# Shaping a minibinder for a Variovorax GAF domain protein

The target is a GAF domain-containing protein from Variovorax, possibly a single domain of it. Its binding site spans helices, strands and loops, mixing hydrophobic and polar side chains.

Target sequence: MTSVRILNTFSQILKTQGLSGGLAFLNDGVPHRYTAINRYAGLIMKSVCLHDALGKRRPPFLTAIPLDQSLAQFIKPGIPFRTDDSSKDPRIVGRAYEGFLISYHGTALVAPSGHLWGVLCHFDFTPVPLSDRDFELLESVAPVVAAFAVDPHG

Starting minibinder, 63 residues: MSEREQREFIRRGARPYARNMKGDTDEEFEAKVQALEEVHDPGDPDTIEFFRGLRELWKELRQ

Predicted complex (target, then binder):
Amino acid sequence: MTSVRILNTFSQILKTQGLSGGLAFLNDGVPHRYTAINRYAGLIMKSVCLHDALGKRRPPFLTAIPLDQSLAQFIKPGIPFRTDDSSKDPRIVGRAYEGFLISYHGTALVAPSGHLWGVLCHFDFTPVPLSDRDFELLESVAPVVAAFAVDPHG
Amino acid sequence: MSEREQREFIRRGARPYARNMKGDTDEEFEAKVQALEEVHDPGDPDTIEFFRGLRELWKELRQ
Repeated sequence: MTSVRILNTFSQILKTQGLSGGLAFLNDGVPHRYTAINRYAGLIMKSVCLHDALGKRRPPFLTAIPLDQSLAQFIKPGIPFRTDDSSKDPRIVGRAYEGFLISYHGTALVAPSGHLWGVLCHFDFTPVPLSDRDFELLESVAPVVAAFAVDPHG
Repeated sequence: MSEREQREFIRRGARPYARNMKGDTDEEFEAKVQALEEVHDPGDPDTIEFFRGLRELWKELRQ
């Protein structure tokens, strides 16, 4: 099965290359510049790991984002948030969370305890689409990512 | 990318943050900024530029 084979490959990449390798694997298959893991830290979304397809240094405005200015505020277990172009999205235009992120496709990272720990997302500063197939892959790996991020050593 | 281009990129990223705090009091703004600063490396030049730009832009928006 393609999804089982991909999940086994992804899990092995996490074990050998950590979160950085896992995000690189996910990003390789999509047009987005960034694939990221952010965690909830009180009123802030904090960057845990960021893959930049261009290999540039993370800008400071991606290190932490106030939660009420982050699209992650709309993500809950089983409730993703997706936009190909936030500049044309009536849910976003003119709101406090309209910002620099134009394309955003995110899903919840729920720890094994059931705790909503963070989000896993693809994003870009320009409008880019993400196929449903590629988003389903992101959703499929999210439980494995969450378990690894909470306890990377087993 | 030149140093000027990097500073401009960082400042552009600060602008939405300043805009969204336009209605805050000085005390509310500073408390939010300090909470953000606590998760950054205070010695990183890009971080220093980001927060300097954020404070400058916020003051300009309140004029």

All structures and binding effects here are computed rather than measured, so they may be mistaken. Each step makes one substitution in the template, the best binder so far.

## 1. Phenylalanine 9 to valine

Phe9, in the binder's first helix, rests against the target's Pro59, Phe61 and Phe125. Would you expect valine to loosen the binder's hold?

Prediction: Yes, the modelled hold loosens greatly, and Phe9 stays.

The variant cannot be placed reliably on the target. Valine is probably too short to cover this patch, and its branched shape also suits helices poorly.

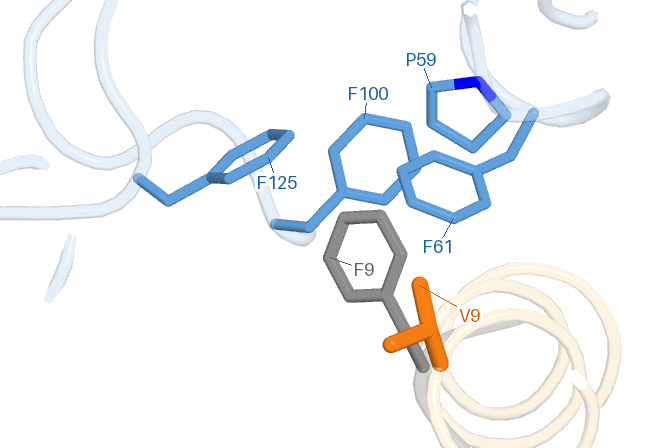
Phenylalanine 9 to valine, with the old side chain gray, the new one orange, and target residues including Pro59, Phe61 and Phe125 blue. Only one of the repeated predictions is pictured each time, with dashes for its possible hydrogen bonds; a bond that most other predictions lack is treated as absent in the text.

## 2. Valine 39 to arginine

Val39, in the binder's second helix, touches the target's Lys46. Would an arginine variant bind better or worse than the template?

Prediction: It is expected to bind far worse, so Val39 remains.

No dependable bound arrangement emerges. A long, positive side chain beside a lysine plausibly brings both crowding and repulsion.

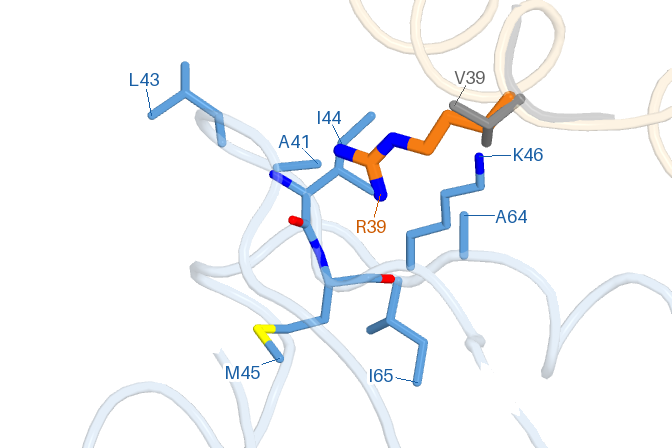
Valine 39 to arginine, overlaid on the template's pose, near target Ile44, Lys46 and Ala64.

## 3. Histidine 40 to phenylalanine

His40, in a binder loop, touches the target's Pro60 and Thr63 and hydrogen-bonds to the Pro60 backbone. Is binding gained or reduced with phenylalanine?

Prediction: Computed binding is sharply reduced, and the substitution is dropped.

The binder's placement becomes uncertain. Phenylalanine offers a ring but no side-chain hydrogen bond, which suggests that polarity matters here.

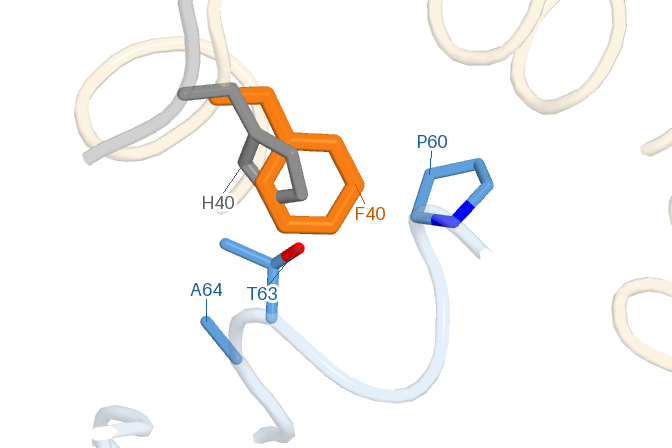
Histidine 40 to phenylalanine, beside target Pro60, Thr63 and Ala64.

## 4. Histidine 40 to alanine

Alanine removes the same histidine's ring from beside the target's Pro60 and Thr63. Is that bad news for binding?

Prediction: Yes, predicted binding suffers badly, and the template stands.

Ala40 makes no lasting contact, and binder Phe9 leaves target Phe125. Binder Met21 and Lys32 reach target Gln69 and Asp68, respectively, but apparently cannot replace the lost hydrogen bond and packing.

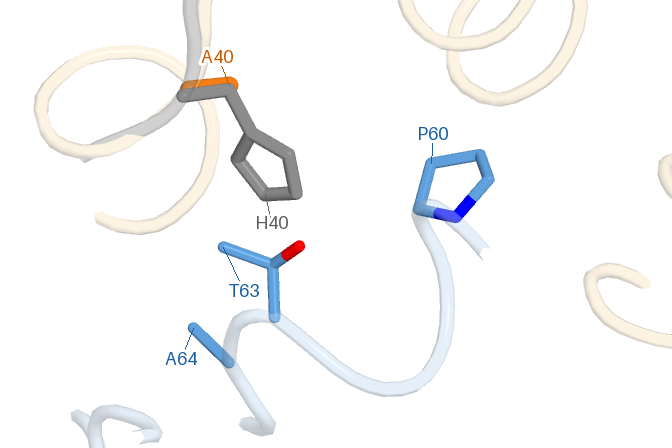
Histidine 40 to alanine, beside target Pro60, Thr63 and Ala64.

## 5. Threonine 47 to glycine

Thr47, in the binder's third helix, only grazes the target's Pro60. How does glycine affect recognition of the target?

Prediction: Modelled recognition looks essentially the same, so Thr47 is retained.

Gly47 also grazes that proline, and binder Lys32 gains a salt bridge to target Asp68. The threonine side chain seems to contribute little in this template.

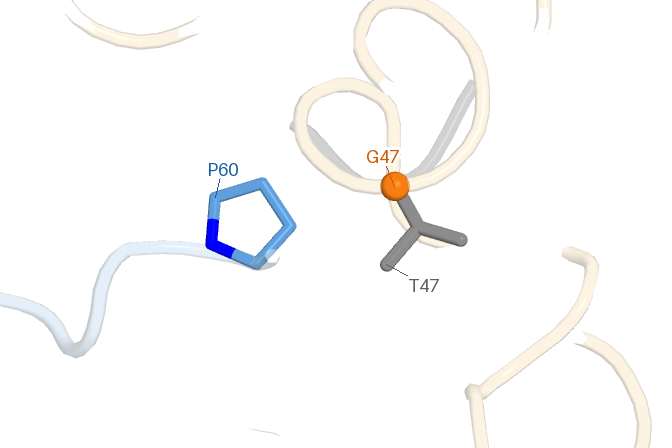
Threonine 47 to glycine, near target Pro60.

## 6. Tyrosine 17 to serine

Tyr17, in the binder's first helix, lies against the target's Phe61, Ile65 and Pro66 and hydrogen-bonds to the backbone of Phe61 and Ala64. Would you expect serine to loosen the hold?

Prediction: Yes, the computed hold loosens, and serine is set aside.

The binder shifts, and Ser17 trades those contacts for a hydrogen bond to target Gln69. Such a small, polar side chain probably leaves the hydrophobic surface uncovered.

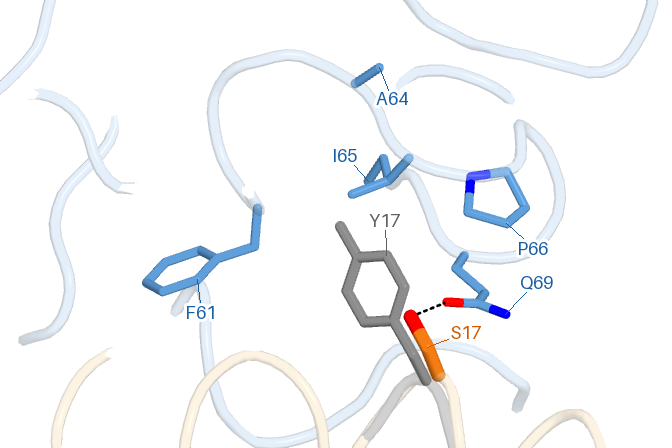
Tyrosine 17 to serine, among target Phe61, Ile65, Pro66 and Gln69.

## 7. Aspartate 46 to glutamate

Asp46, in the binder's third helix, forms a salt bridge with the target's Arg57 and touches Pro60. Would the glutamate variant bind better or worse?

Prediction: Neither; expected binding is about the same, and Asp46 stays.

Glu46 keeps both contacts, while binder Asp44 also pairs with target Arg57. The flexible arginine can presumably accommodate either length of acid.

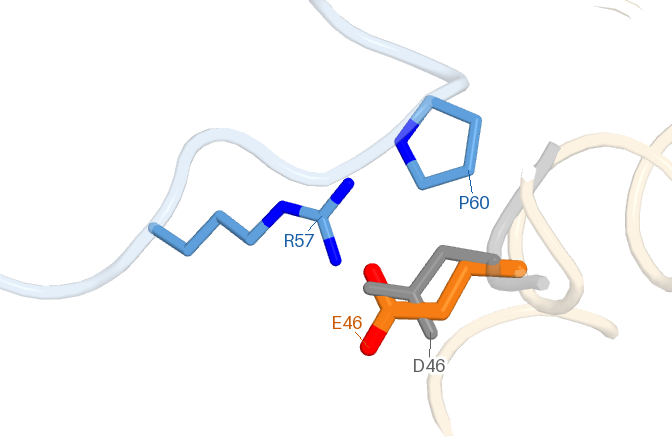
Aspartate 46 to glutamate, beside target Arg57 and Pro60.

## 8. Tyrosine 17 to methionine

Recall that binder Tyr17 covers the target's Phe61, Ile65 and Pro66 and bonds to the nearby backbone. Is binding gained or reduced with methionine?

Prediction: Binding is predicted to gain, and this variant becomes the template.

Met17 nestles against target Ile65, Pro66 and Phe100, and its backbone hydrogen-bonds to Gln69. Binder Lys32 pairs with target Asp68. Taken with serine's result, this suggests that hydrophobic fit matters more than tyrosine's hydrogen bonds.

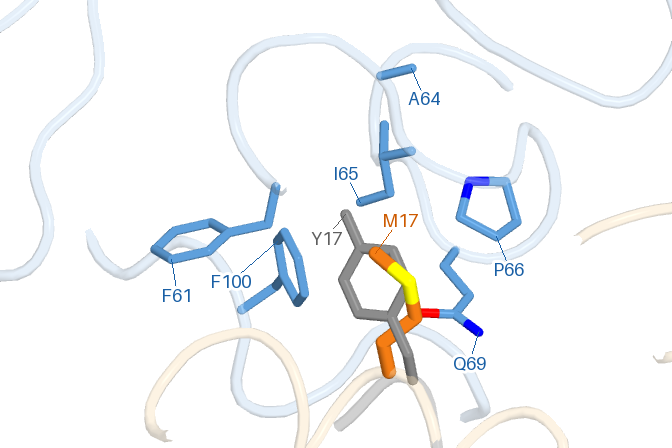
Tyrosine 17 to methionine, among target Ile65, Pro66, Gln69 and Phe100.

## 9. Asparagine 20 to glutamine

Asn20, in the binder's first helix, touches the target's Gln69 and Ala96 and hydrogen-bonds to the backbone of Ala96 and Glu98. Is glutamine bad news?

Prediction: Yes, modelled binding suffers, so Asn20 remains.

Gln20 keeps the other contacts but loses the Glu98 bond. Binder Pro16 and Met17 also part from target Gly99 and Phe100, respectively. The longer amide may hold this target loop away.

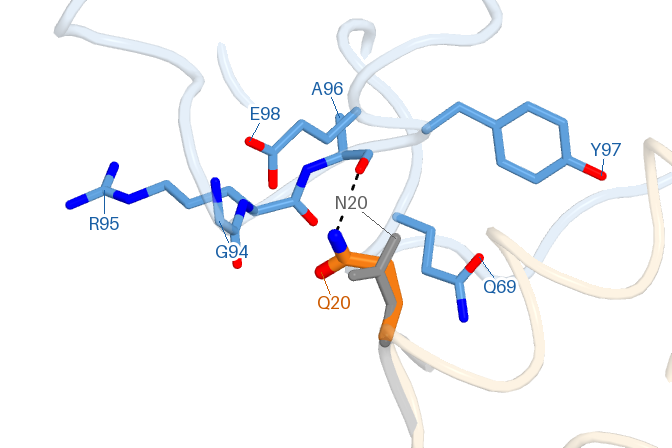
Asparagine 20 to glutamine, near target Gln69, Ala96 and Glu98.

## 10. Phenylalanine 9 to methionine

Binder Phe9 still meets the target's Pro59, Phe61 and Phe125. What does methionine do to recognition?

Prediction: Computed recognition is essentially unchanged, and the template is kept.

Met9 touches only Pro59, so the aromatic contacts appear dispensable. Unlike valine, methionine is long and comfortable in a helix, which may be enough.

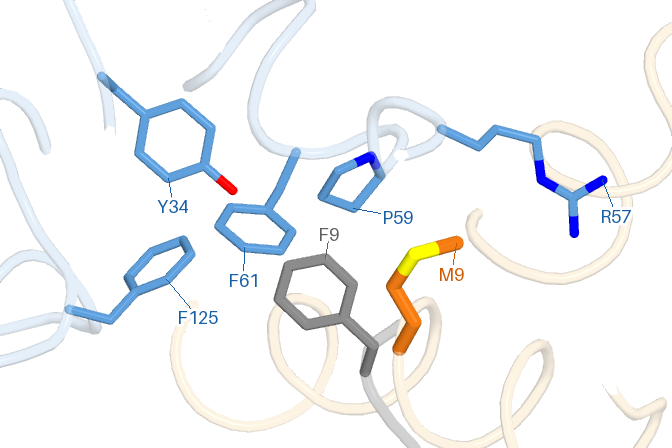
Phenylalanine 9 to methionine, near target Pro59, Phe61 and Phe125.

## 11. Alanine 35 to phenylalanine

Ala35, in the binder's second helix, just brushes the target's Ile44. Would you expect phenylalanine to loosen the hold?

Prediction: Yes, the hold is predicted to loosen, and Ala35 stays.

Phe35 does settle against Ile44, but binder Met17 loses target Phe100, and binder Lys32 loses its salt bridge to target Asp68. Making room for the ring probably disturbs the wider fit.

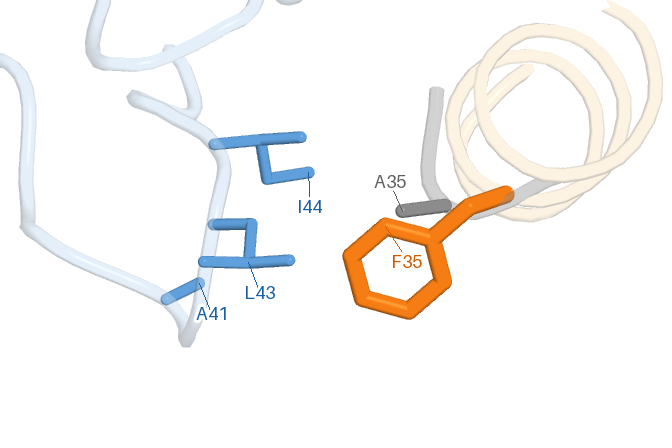
Alanine 35 to phenylalanine, near target Ala41, Leu43 and Ile44.

## 12. Aspartate 46 to glutamine

Binder Asp46 touches the target's Arg57 and Pro60, pairing its charge with the arginine. Would a variant with neutral glutamine bind better or worse?

Prediction: Neither; modelled binding is similar, so Asp46 is retained.

Gln46 touches both residues without the salt bridge, while binder Asp44 pairs with Arg57, perhaps compensating. Elsewhere, binder Ala35 gains target Ile44, while binder Gln6 and Pro16 lose target Arg57 and Gly99, respectively.

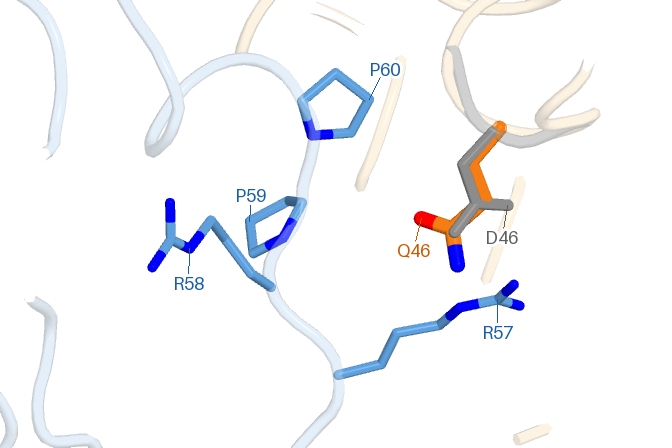
Aspartate 46 to glutamine, beside target Arg57 and Pro60.

## 13. Phenylalanine 9 to tryptophan

Consider binder Phe9 again, against the target's Pro59, Phe61 and Phe125. Is binding gained or reduced with tryptophan?

Prediction: Computed binding gains, and Trp9 joins Met17 in the template.

Trp9 spreads across target Arg57, Pro59 and Pro60, while binder Arg12 reaches target Phe61. Binder Gln6, Ile10 and Pro16 lose their respective contacts with target Arg57, Pro60 and Gly99. Broad aromatic rings stack well on proline and arginine, which likely outweighs those losses.

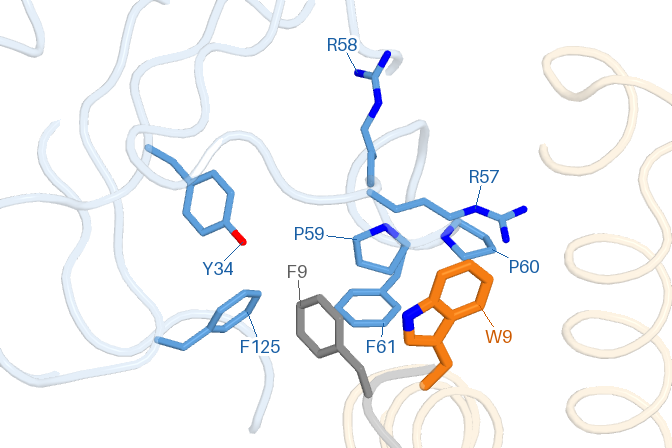
Phenylalanine 9 to tryptophan, among target Arg57, Pro59, Pro60 and Phe61.

## 14. Leucine 36 to lysine

Leu36, in the binder's second helix, sits among the target's Ile44, Ala64, Ile65 and Pro66. Is lysine bad news for binding?

Prediction: Yes, expected binding suffers severely, and Leu36 stays.

The binder adopts a different pose, with Lys36 against target Leu43. Burying a charge in the original hydrophobic patch is probably too costly.

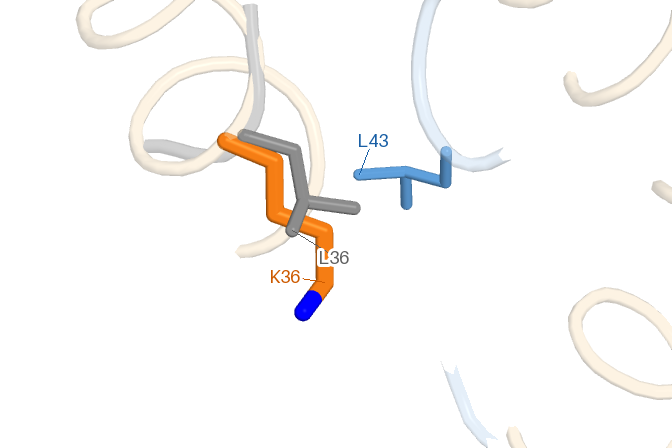
Leucine 36 to lysine, with the template overlaid on the variant's pose, near target Leu43.

## 15. Methionine 21 to isoleucine

Met21, in the binder's first helix, makes only glancing contact with the target's Pro66 and Gln69. How does isoleucine affect recognition?

Prediction: Modelled recognition suffers greatly, so Met21 remains.

Ile21 still skims Gln69, and the contacts do not explain so large an effect. Branching near the backbone might disturb the binder's own packing.

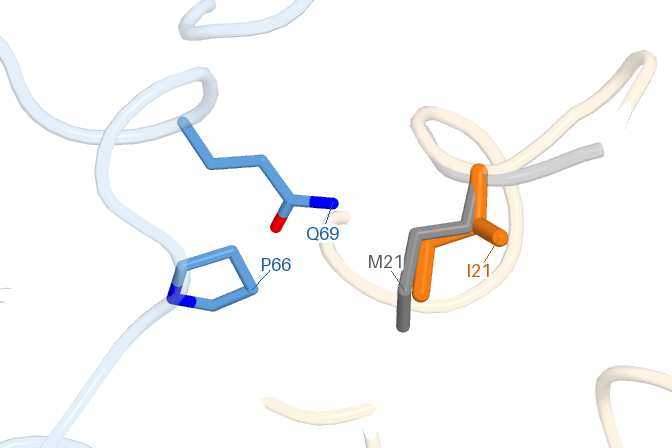
Methionine 21 to isoleucine, near target Pro66 and Gln69.

## 16. Histidine 40 to glutamine

Binder His40 still touches the target's Pro60 and Thr63 and bonds to the Pro60 backbone. Would you expect glutamine to loosen the hold?

Prediction: No, the predicted hold tightens, and Gln40 enters the template.

Gln40 preserves those interactions, including the hydrogen bond that phenylalanine and alanine cannot supply. Binder Thr47 and Phe51 now meet target Pro60, and binder Pro16 regains target Gly99. A more flexible donor may let the binder seat more closely.

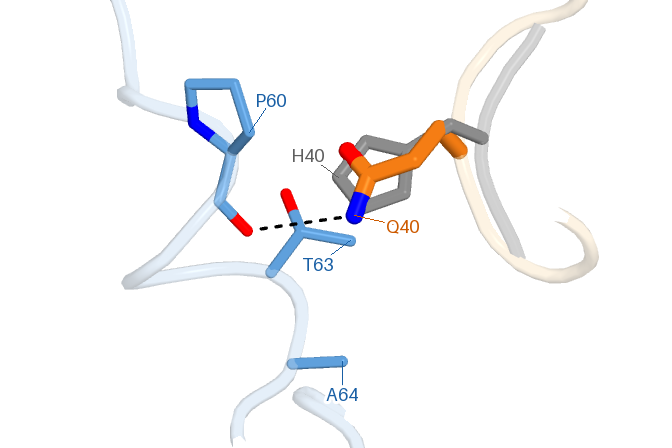
Histidine 40 to glutamine, beside target Pro60, Thr63 and Ala64.

## What this target wants from a binder

The best design combines tyrosine 17 to methionine, phenylalanine 9 to tryptophan and histidine 40 to glutamine. It is predicted to bind far better than the start, with a confidently modelled interface.

Final sequence: MSEREQREWIRRGARPMARNMKGDTDEEFEAKVQALEEVQDPGDPDTIEFFRGLRELWKELRQ

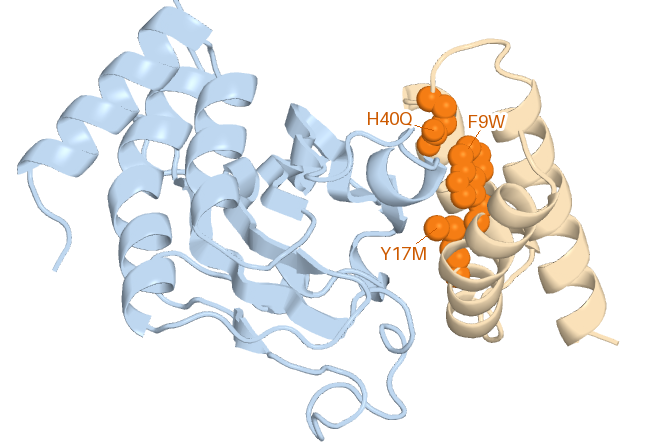
The final complex, with the target pale blue, the binder pale orange, and side chains that differ from the start as orange spheres.

The predictions favor hydrophobic coverage of the target from Pro59 to Pro66. On the binder, that means a broad aromatic at position 9, a flexible hydrophobic chain at 17 and leucine at 36. Binder Phe50 also covers target Pro60 and Phe61, though no step tests it.

Around this core, they favor well-placed hydrogen bonds to the target's backbone, from binder Gln40 to Pro60 and from binder Asn20 to Ala96 and Glu98. Binder positions 46 and 47 look more tolerant, although an acid stays paired with target Arg57 in both variants at 46.

They argue against a short side chain at binder position 9 or 17, a longer amide at 20, a nonpolar residue at 40, a bulky ring at 35, positive charge at 36 or 39, and isoleucine in place of Met21.